Mutations in a minibinder against a DUF1236 domain-containing protein

The target is a DUF1236 domain-containing protein from Aurantimonadaceae.

Target sequence: MIRRFGLVAALTFGLAGAATAQSSIYDYALQHPTEDAALTTPPSLGASVPQNVQLHQADDGNGVYGYFFYDGRPVIVDLGTRSIVRIG

Starting binder sequence: SRRKRRRIRRLIRRLLSILRREARGNPAAEEIVEEYYRAFEEDPYAYERILRLLMNLVPGMSNEESKREAERIIKEIEALD

Folding the sequences together gives this model.
Amino acid sequence: MIRRFGLVAALTFGLAGAATAQSSIYDYALQHPTEDAALTTPPSLGASVPQNVQLHQADDGNGVYGYFFYDGRPVIVDLGTRSIVRIG
Amino acid sequence: SRRKRRRIRRLIRRLLSILRREARGNPAAEEIVEEYYRAFEEDPYAYERILRLLMNLVPGMSNEESKREAERIIKEIEALD
């Protein structure tokens, strides 16, 4: 069996790197706001994002984080796991 | 079991303490760790989502002693699950 879990490690950042990348996509989202996502449950840290929610990326991003808006605030998502990592 | 889950919650608090130490001196990193700590303590019985987020931060840790300690904690949690 091919170990697919281990291949994500090439895209992971250390704590400082994660902080920088999350801040960068958060700032991008503030400059590129979108309609609030149609969620039936408020977003929470670590929750999976339903497939019907469109995730947006920065034009010059590296494909690690994306975002959507909820209640007028950006929510940052790890694109590899589709899990919420920051709520603005 | 309740005993296993209580042990897991204690191990998660230790993992959070290690990550706080790693984050010291970096305000953005400190904010991430404190946000995850608050989320964990708001509902410690539903720890699985927060644990997953914490585990994702460990491979990139720069302090090797702290990283090995965090990895040992994660292995212990996995053995209890």

Every structure and outcome here reflects a computer's prediction of the interface, and none is a laboratory measurement.

The first variant changes binder leucine 19 to valine and asparagine 56 to aspartate. Leu19 grazes target Leu15, and Asn56 grazes target Thr12, Phe13 and Thr81. Swapping in the pair is predicted to leave a weaker binder. No reliable pose emerges, but the new negative charge may be unwelcome near target Asp78.

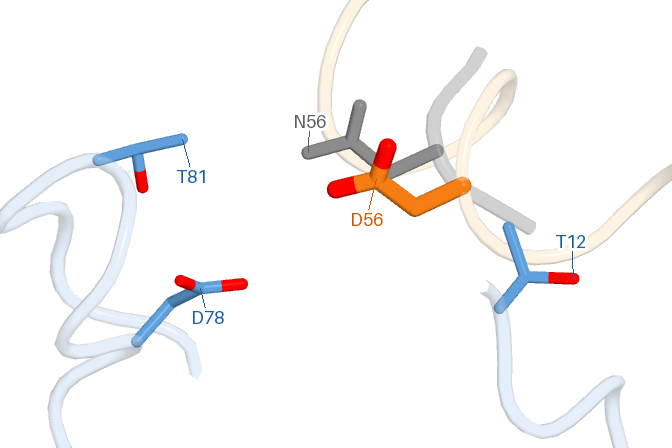
Asparagine 56 to aspartate near target Thr12, Asp78 and Thr81, with the old side chain gray, the new one orange and target residues blue. Here and below, any dashes link polar atoms that lie close in one sampled model; the discussion ignores those that don't recur across predictions.

Next come alanine 29 to proline and glutamate 35 to leucine, both in the binder's second helix, where they rest against target Leu15 and Leu45, respectively. Predicted affinity worsens sharply. The binder has no dependable placement. Proline could disturb the helix, although either mutation may be responsible.

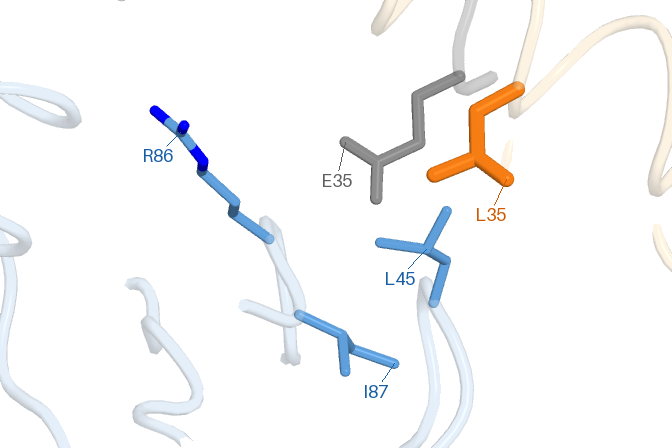
Glutamate 35 to leucine, overlaid on the parent's pose, with target Leu45, Arg86 and Ile87.

Another variant takes alanine 23 to proline and arginine 49 to alanine. Binder Ala23 brushes target Leu15, while Arg49, in the third helix, lies against target Gly46 and Ala47. Grafting both onto the parent sequence greatly loosens the modelled grip. The pose is uncertain, and both a distorted first helix and the loss of arginine's reach are plausible causes.

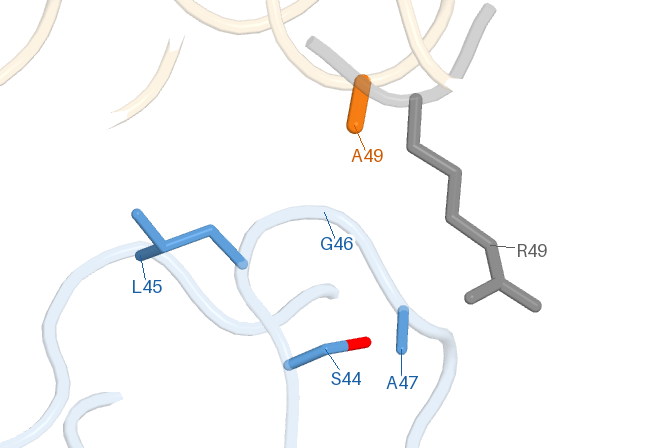
Arginine 49 to alanine, overlaid on the parent's pose, with target Ser44, Leu45, Gly46 and Ala47.

Glutamate 35 to valine is paired with leucine 53 to tyrosine. Both original residues contact target Leu45, and Leu53 also meets target Gly46 and Val85. The swap is expected to make a much weaker binder. With no trustworthy pose, the cause is open: tyrosine may crowd this patch, and valine is a poor helix former.

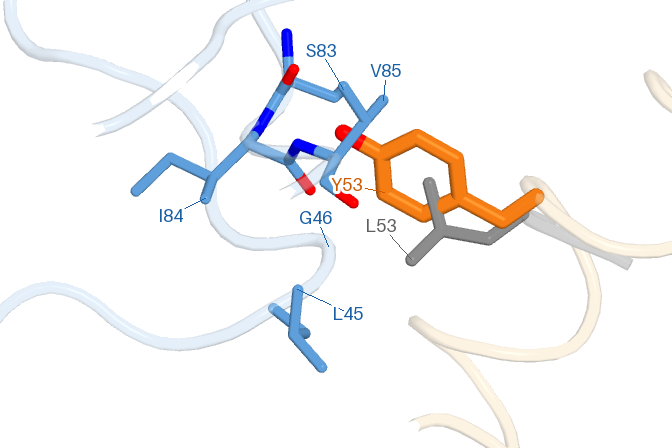
Leucine 53 to tyrosine, overlaid on the parent's pose, with target Leu45, Gly46 and Ser83 to Val85.

The next mutations are alanine 28 to glutamate and asparagine 56 to leucine. Binder Ala28 skims target Ala19 and Ser23, and Asn56 skims target Thr12, Phe13 and Thr81. Computed affinity improves, and this variant becomes the parent sequence. Glu28 adds a light touch on target Thr20, Leu56 settles against target Asp78, and binder Leu19 meets target Leu15 more firmly. Leucine may cover the surface better than asparagine, but the two mutations share the credit.

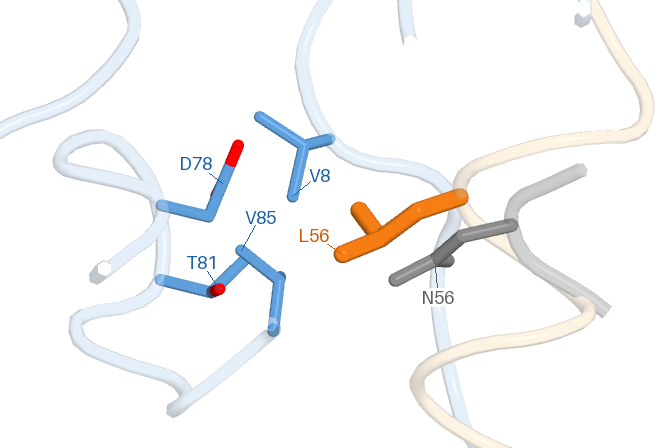
Asparagine 56 to leucine, with target Val8, Asp78, Thr81 and Val85.

Leucine 19 to valine is now tried alone, shortening a first-helix side chain that leans on target Leu15. Grafting it on leaves the predicted grip about the same, and the parent stays. Valine keeps that contact, though binder Arg49 loses a hydrogen bond that the parent makes to target Ser44. This tolerance points toward Asp56 as the first variant's problem, although the parent sequences differ.

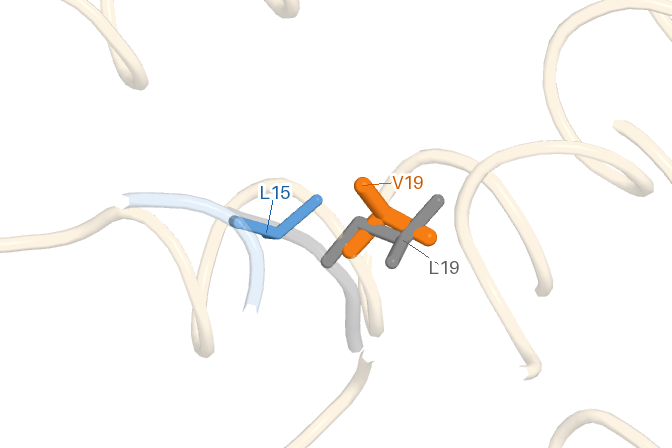
Leucine 19 to valine, beside target Leu15.

Alanine 23 to leucine comes with leucine 53 to glutamine. Binder Ala23 sits at the edge of target Leu15, and Leu53 covers target Leu45, Gly46 and Val85. Swapping these in gives a far weaker binder in the prediction. No convincing pose forms. A polar amide probably suits this nonpolar patch poorly, and extra bulk at 23 may also cost something.

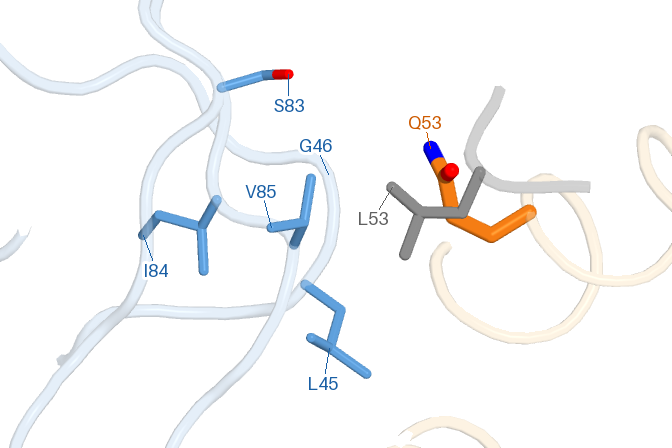
Leucine 53 to glutamine, with target Leu45, Gly46 and Ser83 to Val85.

The following variant changes alanine 39 to leucine and arginine 49 to isoleucine. Binder Ala39 just reaches target Leu45, while Arg49 bonds to target Ser44 and lies along Gly46 and Ala47. Modelled affinity falls steeply. The placement is again unreliable. Isoleucine cannot supply arginine's side-chain hydrogen bonds, but crowding by Leu39 is also possible.

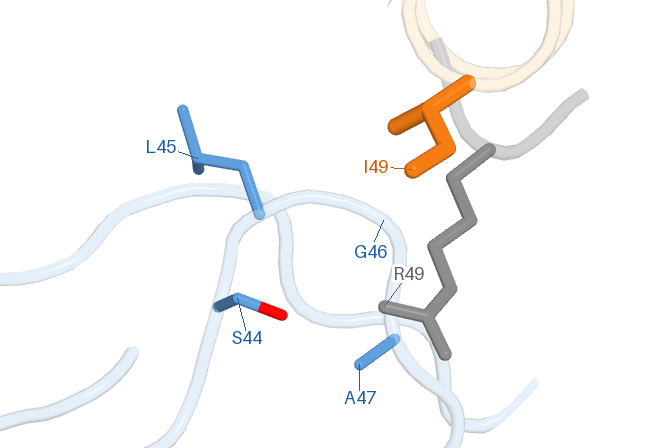
Arginine 49 to isoleucine, with target Ser44 to Ala47.

Arginine 49 to tyrosine is combined with isoleucine 50 to leucine. Arg49 holds the same target loop as before, and binder Ile50 brushes target Leu45. Adding both to the parent sequence loosens the computed grip considerably. Tyr49 still meets Gly46 and Ala47 but lacks the Ser44 bond, and Leu50 makes no lasting contact. Covering this loop may be insufficient without arginine's polar tip, though neither mutation is isolated.

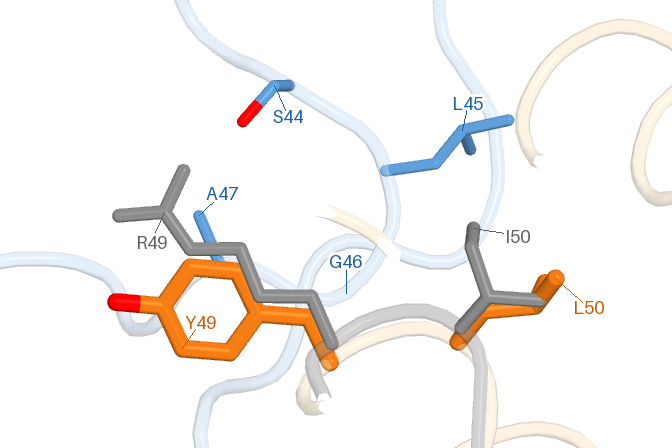
Arginine 49 to tyrosine and isoleucine 50 to leucine, with target Ser44 to Ala47.

Tyrosine 36 to tryptophan alters a second-helix residue that presses on target Leu45 and hydrogen bonds to the backbone of target Val85. The swap is predicted to leave a weaker binder. Tryptophan keeps both interactions, but binder Glu22 leaves target Leu15, and Arg49 trades target Ser44 for the Leu45 backbone. The larger ring may shift how the binder sits.

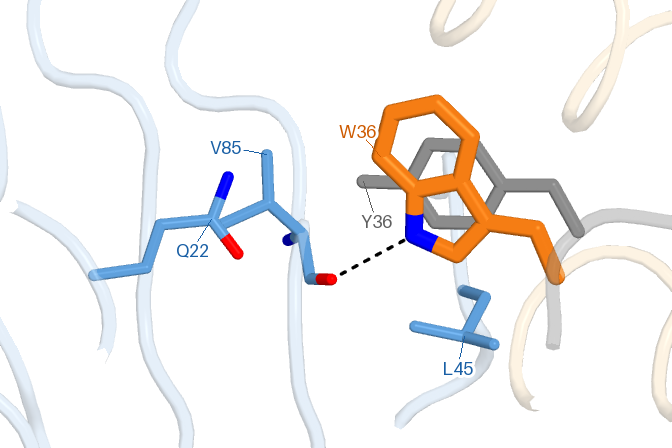
Tyrosine 36 to tryptophan, with target Gln22, Leu45 and Val85.

Alanine 23 to phenylalanine enlarges a binder residue that only skirts target Leu15. Predicted affinity is much worse. The ring does reach Leu15, and binder Gly60 gains a backbone hydrogen bond to it, but binder Leu19 and Ala29 lose their hold there and Arg49 loses its Ser44 bond. Phenylalanine seems to displace a better arrangement of neighbors.

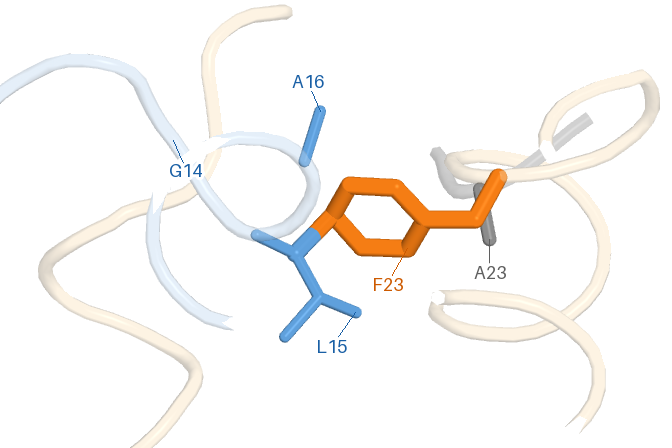
Alanine 23 to phenylalanine, with target Gly14, Leu15 and Ala16.

Tyrosine 36 to leucine is tried with methionine 55 to valine. Binder Tyr36 engages target Leu45 and Val85, whereas Met55 has no consistent target contact. Grafting on the pair greatly weakens the expected grip. No pose is well supported. Leucine lacks both the ring and the hydrogen-bonding group, a likely cost, though Val55 could also unsettle the third helix.

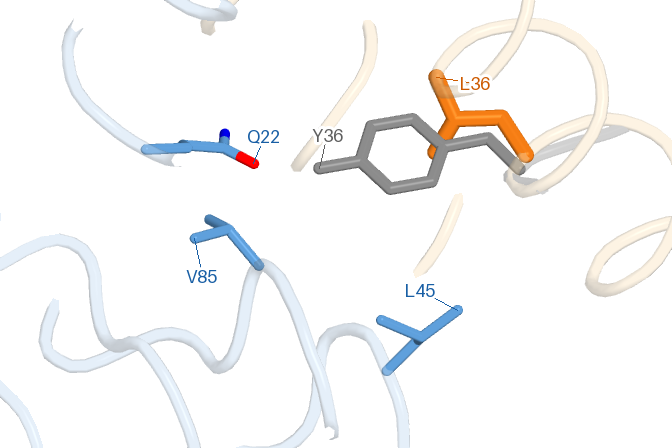
Tyrosine 36 to leucine, overlaid on the parent's pose, with target Gln22, Leu45 and Val85.

Glutamate 42 to glycine changes a residue at the end of the binder's second helix that makes no regular contact with the target. Swapping it in yields a stronger predicted binder, which becomes the parent sequence. Gly42 also stays clear of the target. Binder Arg49 switches from target Ser44 to the Leu45 backbone, and Leu19 eases off target Leu15. These contacts do not explain the gain; glycine may help the chain turn.

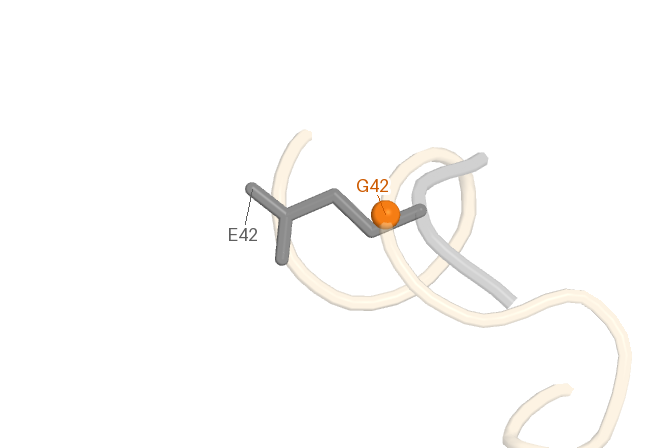
Glutamate 42 to glycine, with no target residue close enough to draw.

Tyrosine 36 to aspartate returns to the binder residue bridging target Leu45 and the Val85 backbone. Computed affinity drops heavily. The complex has no credible pose. Aspartate is probably too short for the backbone bond, and it puts a charge against a nonpolar side chain.

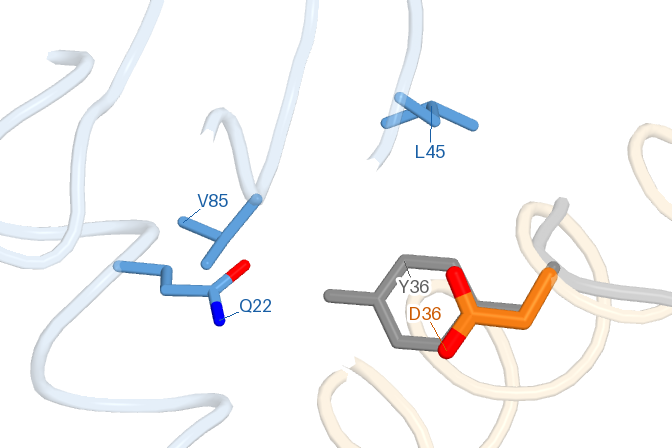
Tyrosine 36 to aspartate, overlaid on the parent's pose, with target Gln22, Leu45 and Val85.

Leucine 51 to glutamate, in the third helix, accompanies aspartate 81 to phenylalanine, at the binder's tail. Neither original residue stays in touch with the target. Grafting them onto the parent sequence loosens the modelled grip. The replacements make no steady contact either, so the interface offers no explanation, and the binder's own fold may be affected.

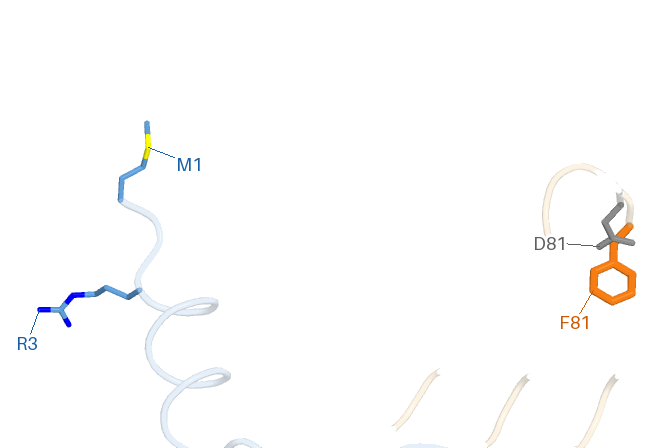
Aspartate 81 to phenylalanine, with target Met1 and Arg3.

Glutamate 28 to leucine replaces a binder side chain lightly touching target Ala19, Thr20 and Ser23. The swap is expected to leave an equally good binder, and the parent is retained. Leucine sits more closely against Ala19 and Ser23 without a clear benefit, suggesting that this position accepts either charged or nonpolar residues.

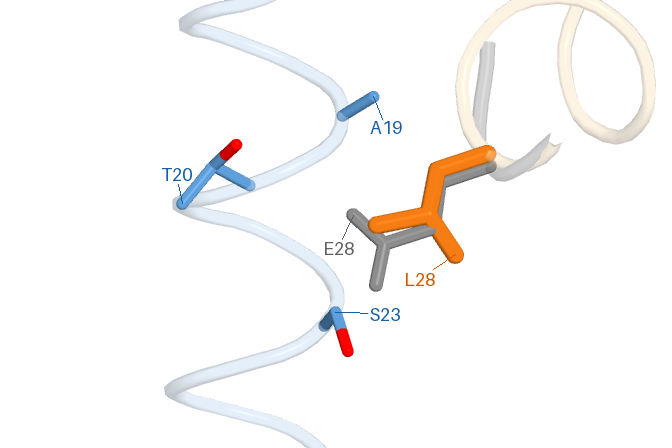
Glutamate 28 to leucine, with target Ala19, Thr20 and Ser23.

Isoleucine 32 to methionine is paired with leucine 53 to isoleucine. Binder Ile32 rests on target Ala19, and Leu53 on target Leu45, Gly46 and Val85. Predicted affinity improves, and both mutations enter the parent sequence. Met32 spans target Leu15, Ala18 and Ala19, while Ile53 keeps leucine's partners. Binder Leu19 regains target Leu15 and Tyr36 adds a hydrogen bond to target Gln22, though Glu35 leaves Leu45. Methionine's flexible reach may help, but its share cannot be separated from isoleucine's.

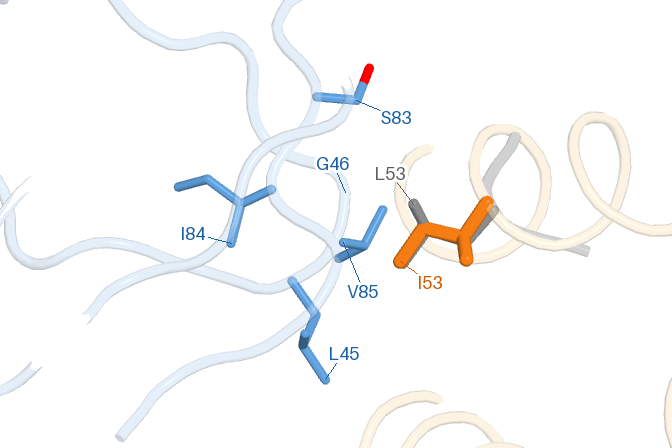
Leucine 53 to isoleucine, with target Leu45, Gly46 and Ser83 to Val85.

Alanine 29 to tyrosine changes a small binder residue seated against target Leu15. Grafting it on loosens the computed grip markedly. Tyrosine contacts target Leu15 and Ala16, and binder Met61 reaches Leu15, but binder Leu19, Glu22 and Asn26 lose their contacts with those residues. As at position 23, a large ring appears to push its neighbors aside.

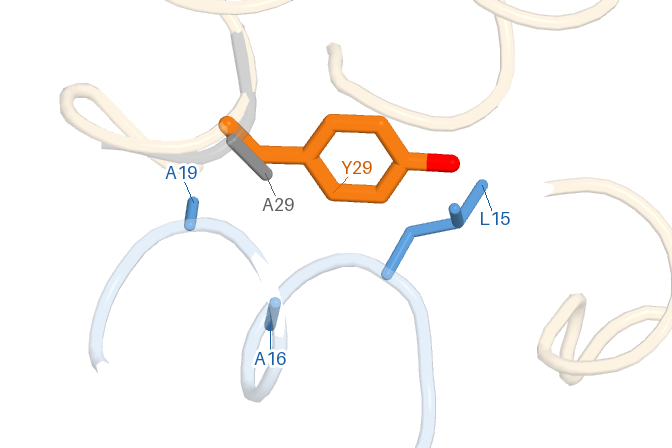
Alanine 29 to tyrosine, with target Leu15, Ala16 and Ala19.

The best design carries Glu28, Met32, Gly42, Ile53 and Leu56. It is predicted to bind far better than the starting sequence, and its modelled interface is confident.

Final binder sequence: SRRKRRRIRRLIRRLLSILRREARGNPEAEEMVEEYYRAFEGDPYAYERILRILMLLVPGMSNEESKREAERIIKEIEALD

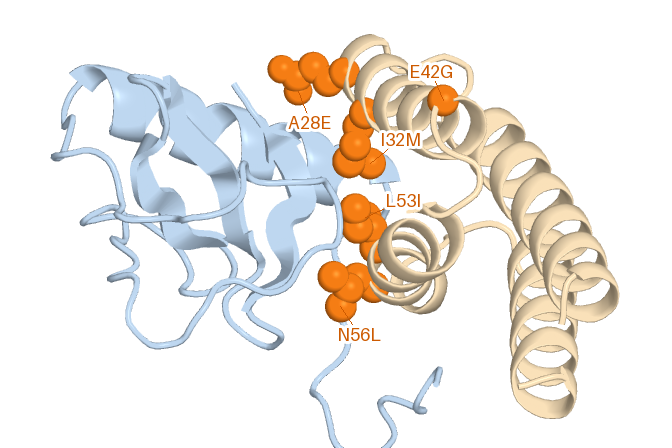
The final complex, with the target pale blue, the binder pale orange and side chains that differ from the start as orange spheres.

The predictions favor a binder that holds two areas of this target. At the target helix bearing Leu15, binder Leu19, Glu22, Ala29 and Met32 share the contact, with valine tolerated at 19. Positions 23 and 29 do best as alanine: aromatic rings fare poorly at both, as do the paired variants containing proline. Position 28 accepts leucine or glutamate, which hydrogen bonds to target Thr20 in the final model.

Around target Leu45, Gly46 and Val85, the predictions favor tyrosine at binder position 36, combining a ring with hydrogen bonds, over larger, aliphatic or acidic replacements. They also favor arginine at 49 to bond with the target loop, leucine or isoleucine at 53 over tyrosine or glutamine, and leucine over aspartate at 56 beside target Asp78, although all three preferences rest on paired mutations. Away from the interface, glycine is preferred to glutamate at 42. Added bulk that gains a contact by dislodging its neighbors is best avoided.